# Designing a nanobody against a GFA family protein

The target was a GFA family protein from Actinomycetota: MAAREASCHCGQLRLEVAGDPFVVSMCHCLACKRRIGSAFGMQAAFTPDQVQIVGSFSDYLRVSDEADRKEHVFHFCPDCGSQVFYTEPDEPDLVVVSVGAFADSSFLPPTESGYDSRRHPWLAVPATIERHDGQ

The starting binder was a nanobody, numbered sequentially along its chain: QVQLVESGGRLVQTGGSLRLSCAASGDTSRIYSIGWFRQAPGKEREFVAAIFWSEGLTYYADSVAGRFTISRDNAKNTVALQMNSLKPEDTAIYYCAASYSARRRDEFDYWGQGTQVTVSS

Computed backbone of the complex, before any changes:
């Protein structure tokens, strides 16, 4: 029902998104912090049928240092550098969009906080959030 | 190892519609993405639309968004491009192309021979 748009900083890479994400999560892992240049990551997960992409994007493949060796393909605007979404080859039903790319302060709050032990000590999260030390 | 055969290109009038098809054969299990490019006379080849093979996630060039729709028929290993509201600037040879790797998604490895689409005023 709800229609949303996420975009890169310059606006040429856009995602048209239908409906709600099935999870919104924070991530405090150091890799996410480096990738986005922020104190934490914020992601919203959708299925492919909810998302249509318009514009150009480049890919960065990262293989996890964890035992599972999971692959993440980060898709970013080649003109302005913003990473807007990522996919996982082993999870074909998953499209993960950066919450910040919606530029919408009314976007759904996170329900999970991953790598929570690496969260900056000054950063509070909602009291009911599901906290994980990994993943 | 994958072979791609396009069909459906023809002459149509401005405002008309046309459906292109691409049949994939051979080792299709390794396809990461498959889609369409086009090249007009005197211009560089440009991306049109593609679909992530496994996920079904579709992506489009800005110039065709809202007018063209890409789809895949998993049972037939075919990819279709439905082209609506055609304009003279859509005139080009349309190529089906496939990529086997996320690392080289911008560089498609396998190409068909192309099918001519001509949109008359």
């Amino acid at each position: 029902m709800a229609a949303r748009e996420a975009s890169c900083h310059c606006g040429q890479l856009r995602l048209e998104v239908a409906g709600d994400p099935f999870v919104v999560s924070m991530c405090h892992c150091l890799a996410c912090k480096r990738r986005i240049g922020s104190a934490f990551g914020m992601q919203a997960a959708f299925t492919p049928d909810q998302v249509q992409i318009v514009g150009s994007f480049s890919d960065y493949l990262r293989v996890s240092d964890e035992a599972d060796r999971k692959e993440h393909v980060f898709h970013f605007c080649p003109d302005c550098g913003s990473q807007v979404f990522y996919t996982e080859p082993d999870e074909p039903d998953l499209v993960v969009v950066s919450v910040g790319a919606f530029a919408d302060s009314s976007f759904l709050p996170p329900t999970e906080s991953g790598y929570d032990s690496r969260r900056h000590p000054w950063l509070a999260v909602p009291a009911t959030i599901e906290r994980h030390d990994g993943q | 190892q994958v072979q791609l055969v396009e069909s459906g290109g023809r002459l149509v009038q401005t405002g008309g519609s046309l459906r292109l098809s691409c049949a994939a054969s051979g080792d299709t299990s390794r396809i990461y993405s498959i889609g369409w490019f086009r090249q007009a006379p005197g211009k560089e080849r440009e991306f049109v639309a593609a679909i992530f093979w496994s996920e079904g996630l579709t992506y489009y060039a800005d110039s065709v968004a809202g007018r063209f729709t890409i789809s895949r028929d998993n049972a037939k290993n075919t990819v279709a491009l439905q082209m609506n509201s055609l304009k003279p600037e859509d005139t080009a040879i349309y190529y089906c192309a496939a990529s086997y790797s996320a690392r080289r998604r911008d560089e498609f490895d396998y190409w068909g021979q192309g099918t001519q689409v001509t949109v008359s005023s």

All the structures and binding effects described here were computed, not measured.

## Design 1: L57V/R105K

L57V/R105K was expected to weaken binding greatly. In the starting binder, L57 in CDR2 lay against the target's hydrophobic P48, V51, I53, F85 and V95. R105 in CDR3 touched target F57, hydrogen bonded to its backbone and formed a salt bridge with target D59.

Valine is shorter than leucine, and lysine offers fewer hydrogen bonds than arginine, so either could have mattered. The variant had no reliable binding pose to inspect, and the starting binder remained the running best.

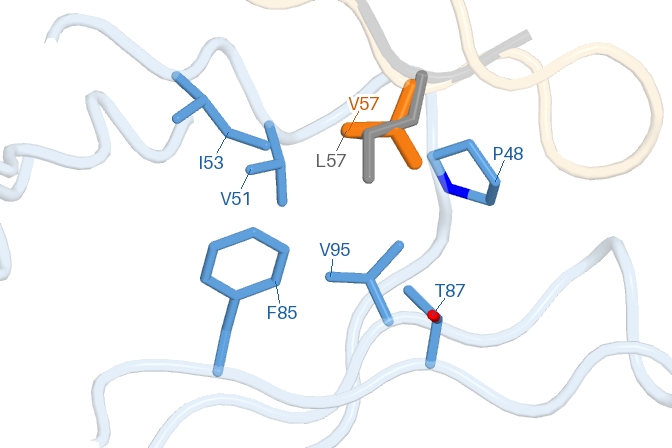
L57V beside target P48, V51, I53, F85 and V95, with the old side chain in gray, the new one in orange and target residues in blue. These views use one predicted model apiece and draw its polar contacts as dashes; the text follows the consensus of the predictions, so the two can differ.

## Design 2: L57M

Introduced alone, L57M gave a predicted affinity that was severely compromised. Again, the binder could not be placed on the target with confidence. Methionine is hydrophobic but unbranched and more flexible, which suggested that this patch needed leucine's shape as well as its nonpolar character.

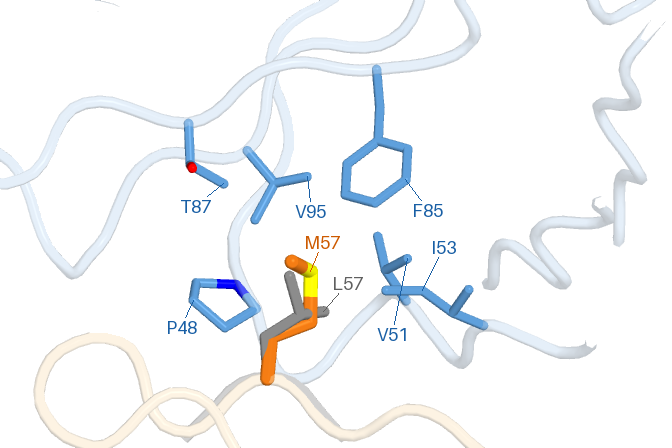
L57M with target P48, V51, I53, F85 and V95.

## Design 3: E55L/T58K

Introducing E55L/T58K in CDR2 raised predicted binding by a large margin. Binder E55 had touched only target P92, whereas leucine also reached P48 and T87. Binder K58 kept the backbone hydrogen bond that threonine had made with target I53. Elsewhere, binder R105 lost its salt bridge with target D59.

Removing a charge from beside two prolines and adding nonpolar contact was a plausible source of the gain, though the replacements were not tested separately. Both entered the running best.

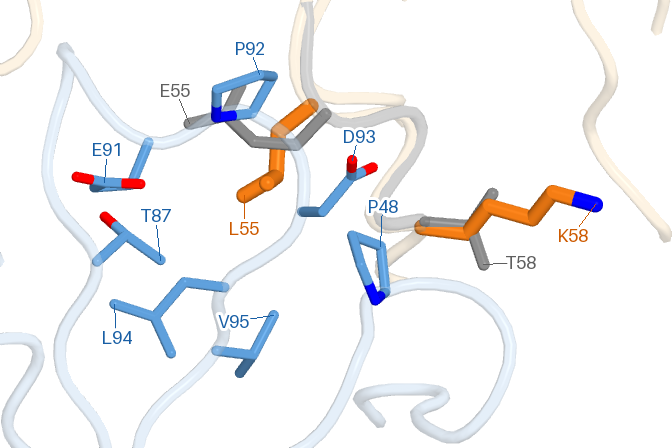
E55L/T58K with target residues including P48, T87, P92 and V95.

## Design 4: S54K/R105F

For the binder carrying S54K/R105F, the modelled association was favored over the running best. In CDR2, S54 had made no lasting contact, and lysine only grazed target P89 and P92. In CDR3, R105 had by now just rested against target F57. Phenylalanine lay against both S56 and F57 and made a backbone hydrogen bond with the latter.

Nearby, binder A102 gained contact with target D59, R103 hydrogen bonded to D59 backbone to backbone, and R104 met target S58. The aromatic ring may have helped seat the loop, but its share of the gain was not isolated. Both replacements were carried forward.

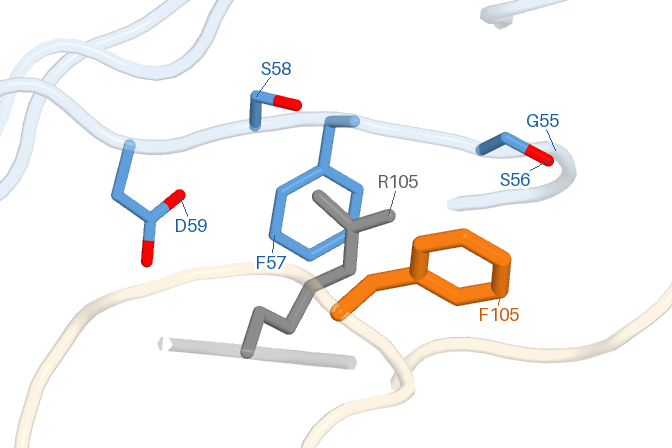
R105F beside the target stretch from G55 to D59.

## Design 5: L55I

L55I, compared with the running best, was predicted to roughly preserve affinity. Isoleucine kept the contacts with target T87 and P92 but lost P48. This CDR2 position apparently tolerated a differently branched hydrophobic side chain. Leucine stayed.

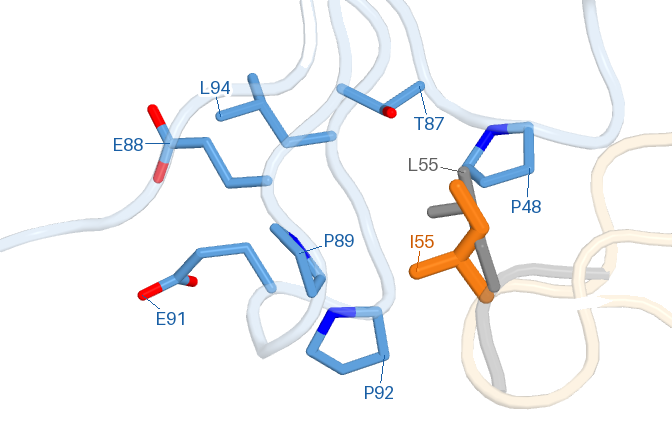
L55I with target residues including P48, T87 and P92.

## Design 6: S33R

With S33R, computed target binding was enhanced. The serine in CDR1 had no consistent partner on the target. Arginine was long enough to lie against target F57 and form a salt bridge with D59, pairing with an acid that had lost its positive partner in design 3.

These gains seemed to outweigh the loss of two contacts, binder A102 with target D59 and binder R104 with target S58. R33 joined the running best.

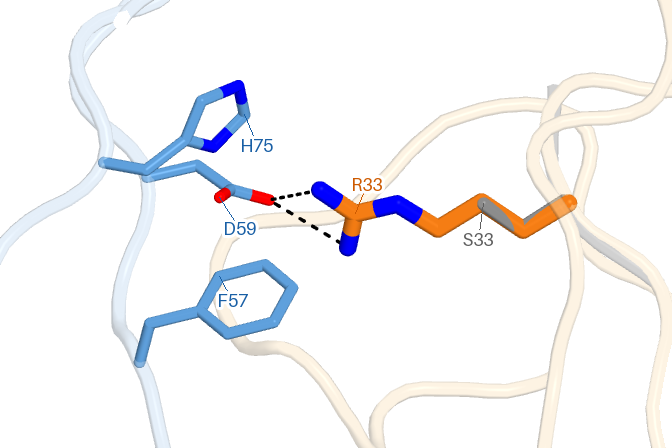
S33R with target F57, D59 and H75.

## Design 7: R103S/F105L

R103S/F105L was expected to weaken binding sharply. Binder R103 had shared a backbone hydrogen bond with target D59, which serine only brushed. L105 kept none of phenylalanine's hold on target S56 and F57.

Binder R33 also came away from target F57, and binder D106 moved close to target D59, bringing two negative charges together. CDR3 appeared to have shifted, though this pair alone could not show which replacement was responsible.

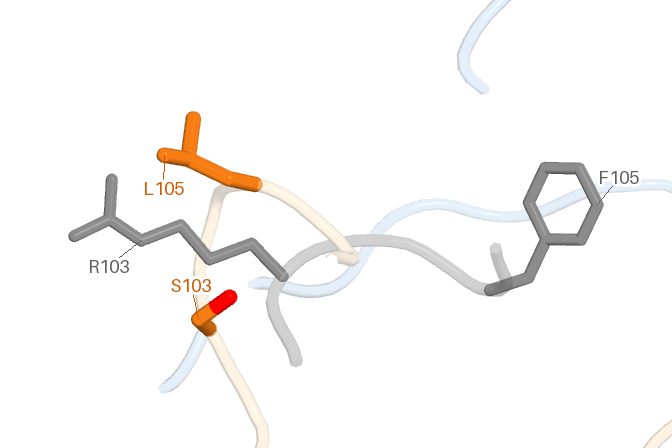
R103S/F105L with the old binder overlaid on the new pose, and no target residue near enough to draw.

## Design 8: F105V

On its own, F105V gave a modelled affinity that was heavily compromised. Valine lost the packing against target S56 and F57 along with the backbone hydrogen bond, and binder R33 again left target F57. A small hydrophobic side chain seemed unable to replace the broad ring, which may have steadied neighboring contacts as well as its own.

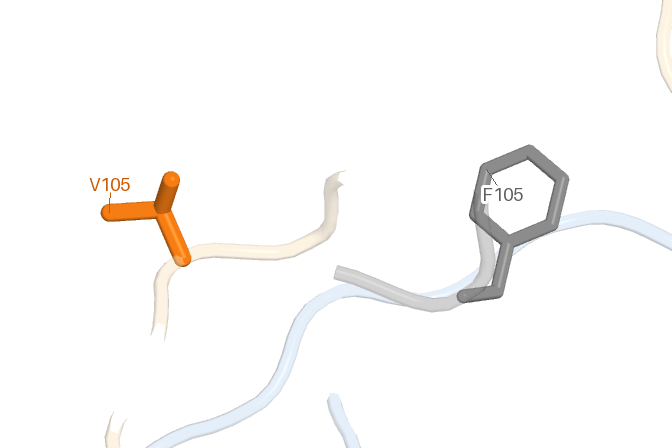
F105V with the old binder overlaid on the new pose, and no target residue within drawing range.

## Design 9: L55P/E107D

Introducing L55P/E107D lowered predicted binding steeply. Proline in CDR2 still touched target P48, T87 and P92, losing only the contact that leucine made with V95 in the running best. At CDR3 position 107, neither acid engaged the target steadily.

Such modest contact changes did not explain the drop. Proline may have strained the loop, or the shorter acid may have disturbed the binder internally.

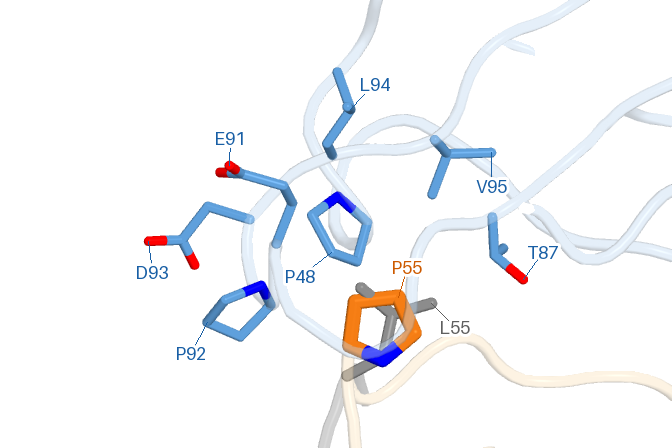
L55P with target residues including P48, T87, P92 and V95.

## Design 10: Y59G/R103N

For the binder carrying Y59G/R103N, the predicted association was strongly disfavored relative to the running best. Binder Y59 in CDR2 had spanned target I53 and F57, while glycine scarcely reached I53. N103 only skimmed target D59, without arginine's backbone hydrogen bond. Binder L55 also lost target V95, and F105 lost its hydrogen bond to target F57.

Removing a whole ring probably left a gap, but the asparagine could also have contributed.

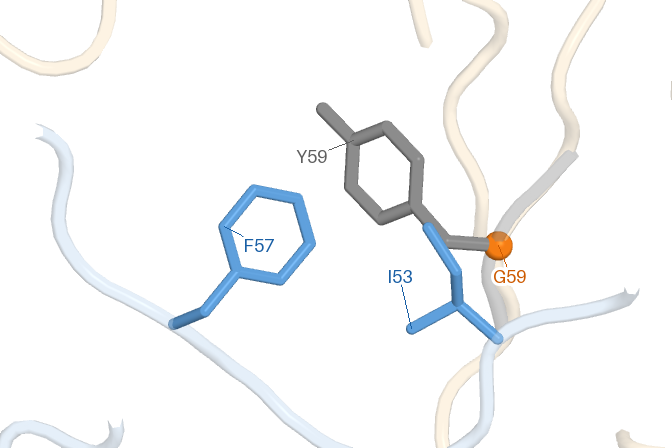
Y59G with target I53 and F57.

## Design 11: F52H/F105L

F52H/F105L, compared with the running best, was predicted to reduce affinity greatly. Binder F52 in CDR2 had nestled against target F57 and H75, and the more polar histidine held neither. L105 still touched target F57 but lost S56 and the backbone hydrogen bond.

Three other binder residues lost partners: R33 left target F57, L55 left V95 and L57 left F85. Changing two of the rings around target F57 seemed to loosen much of the interface.

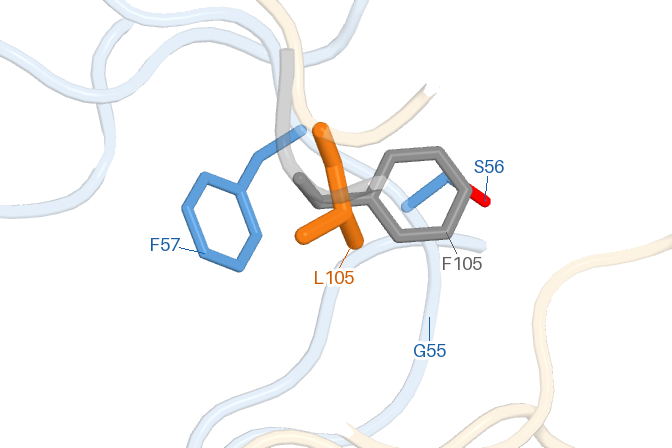
F105L with target G55, S56 and F57.

## Design 12: R104N

With R104N, computed target binding was much diminished. This CDR3 arginine had only lightly touched target F57, S58 and D59. Asparagine instead lay against target Y60 and hydrogen bonded to the backbone of L61.

Meanwhile, binder R33 lost target F57, L57 lost F85 and F105 lost S56. The new contacts apparently came with a shifted pose that cost more than it gained. Even a residue with little direct contact could matter.

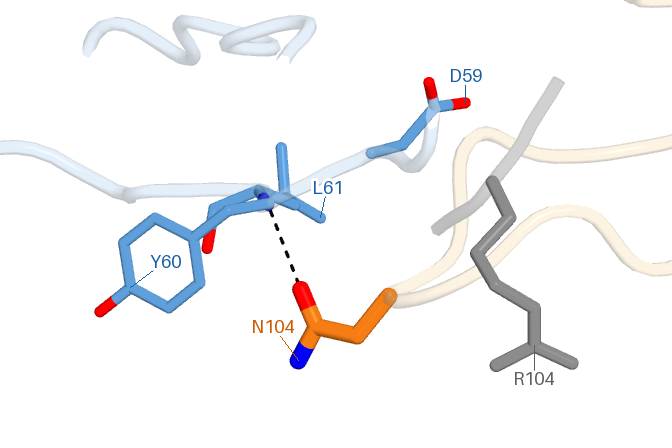
R104N with target D59, Y60 and L61, and the old binder overlaid on the new pose.

## Design 13: R103S

R103S alone was expected to leave binding about as it was. Serine kept the backbone hydrogen bond with target D59, a bond that needs no long, charged side chain. Binder L55 lost target V95 at no evident cost.

This pointed to F105L, alone or in combination, as the likelier problem in design 7. The running best kept R103.

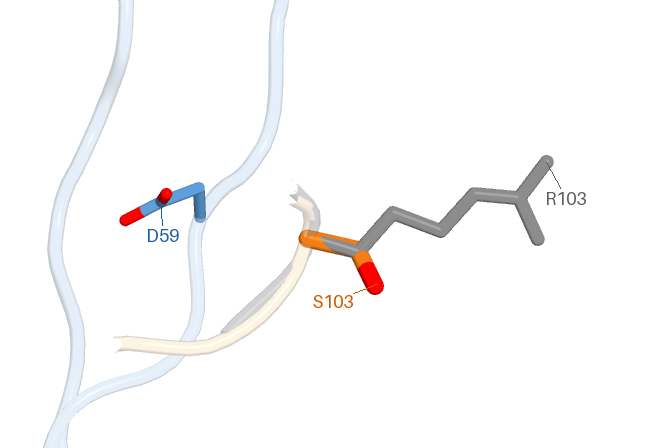
R103S with target D59.

## Design 14: F52M/F105G

Introduced together, F52M/F105G gave a predicted affinity that was badly compromised. Binder M52 kept target F57 but lost H75, and G105 had no stable contact in place of phenylalanine's packing and hydrogen bond. Binder R33 lost target F57, and L55 lost V95.

The result fitted the earlier losses on removing F105, so it said little about methionine by itself.

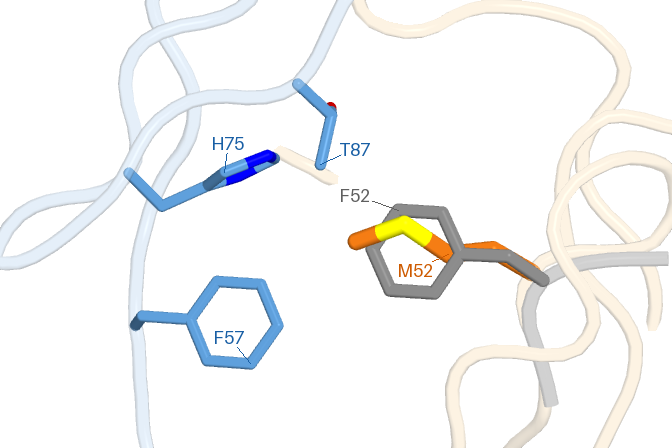
F52M with target F57, H75 and T87.

## Design 15: L57F/Y59M

Introducing L57F/Y59M in CDR2 lowered modelled binding drastically. Binder L57 had fitted among target V51, I53, F85 and V95, while Y59 had covered target I53 and F57. No trustworthy pose emerged for the variant. Phenylalanine may have been too bulky and methionine a poor substitute for a flat ring, but the two effects could not be separated.

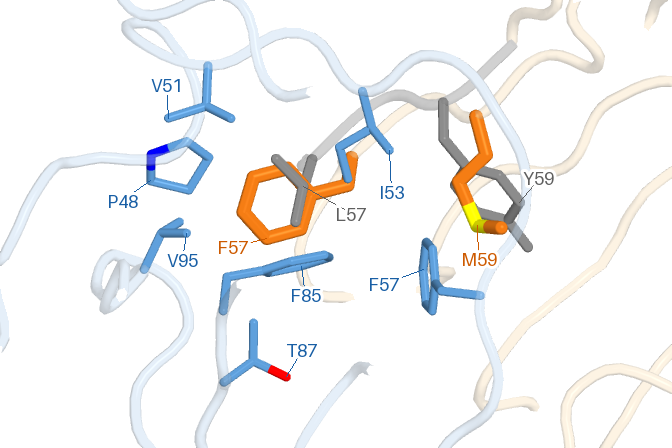
L57F/Y59M with target residues including V51, I53, F57, F85 and V95.

## What the predictions favor

The best binder overall was design 6, carrying S33R/S54K/E55L/T58K/R105F. It had a confidently modelled interface and was predicted to bind far better than the starting nanobody.

Its sequence was: QVQLVESGGRLVQTGGSLRLSCAASGDTSRIYRIGWFRQAPGKEREFVAAIFWKLGLKYYADSVAGRFTISRDNAKNTVALQMNSLKPEDTAIYYCAASYSARRFDEFDYWGQGTQVTVSS

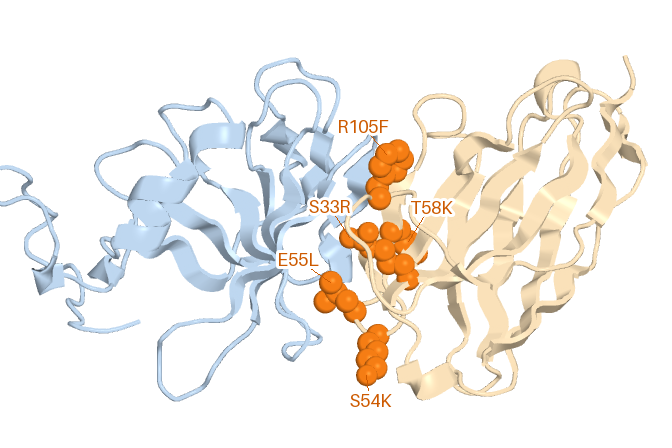
The final complex, with the target in pale blue, the binder in pale orange and side chains that differ from the start as orange spheres.

The predictions favored surrounding target F57 with the binder's aromatic F52, Y59 and F105, together with R33, whose positive charge also paired with target D59. The evidence for a large ring was clearest at 105, since positions 52 and 59 changed only alongside other replacements.

On the target's hydrophobic patch of V51, I53, F85 and V95, the models favored leucine at binder position 57, and every design that replaced it fared much worse. Binder position 55, beside target T87 and P92, accepted leucine or isoleucine.

Backbone hydrogen bonds completed the modelled interface, joining binder K58 and Y60 to target I53, binder Y60 to target G55, and binder 103, either arginine or serine, to target D59. Framework D62 formed a salt bridge with target R14, and A65 touched target V54, though no framework position was varied.

The predictions argued against shrinking F105, replacing L57 or trading R104 for asparagine. Proline at 55 and glycine at 59 also looked risky, although each was tried only in a pair. Above all, this target appeared to want close-fitting nonpolar side chains and an undisturbed cluster around its F57.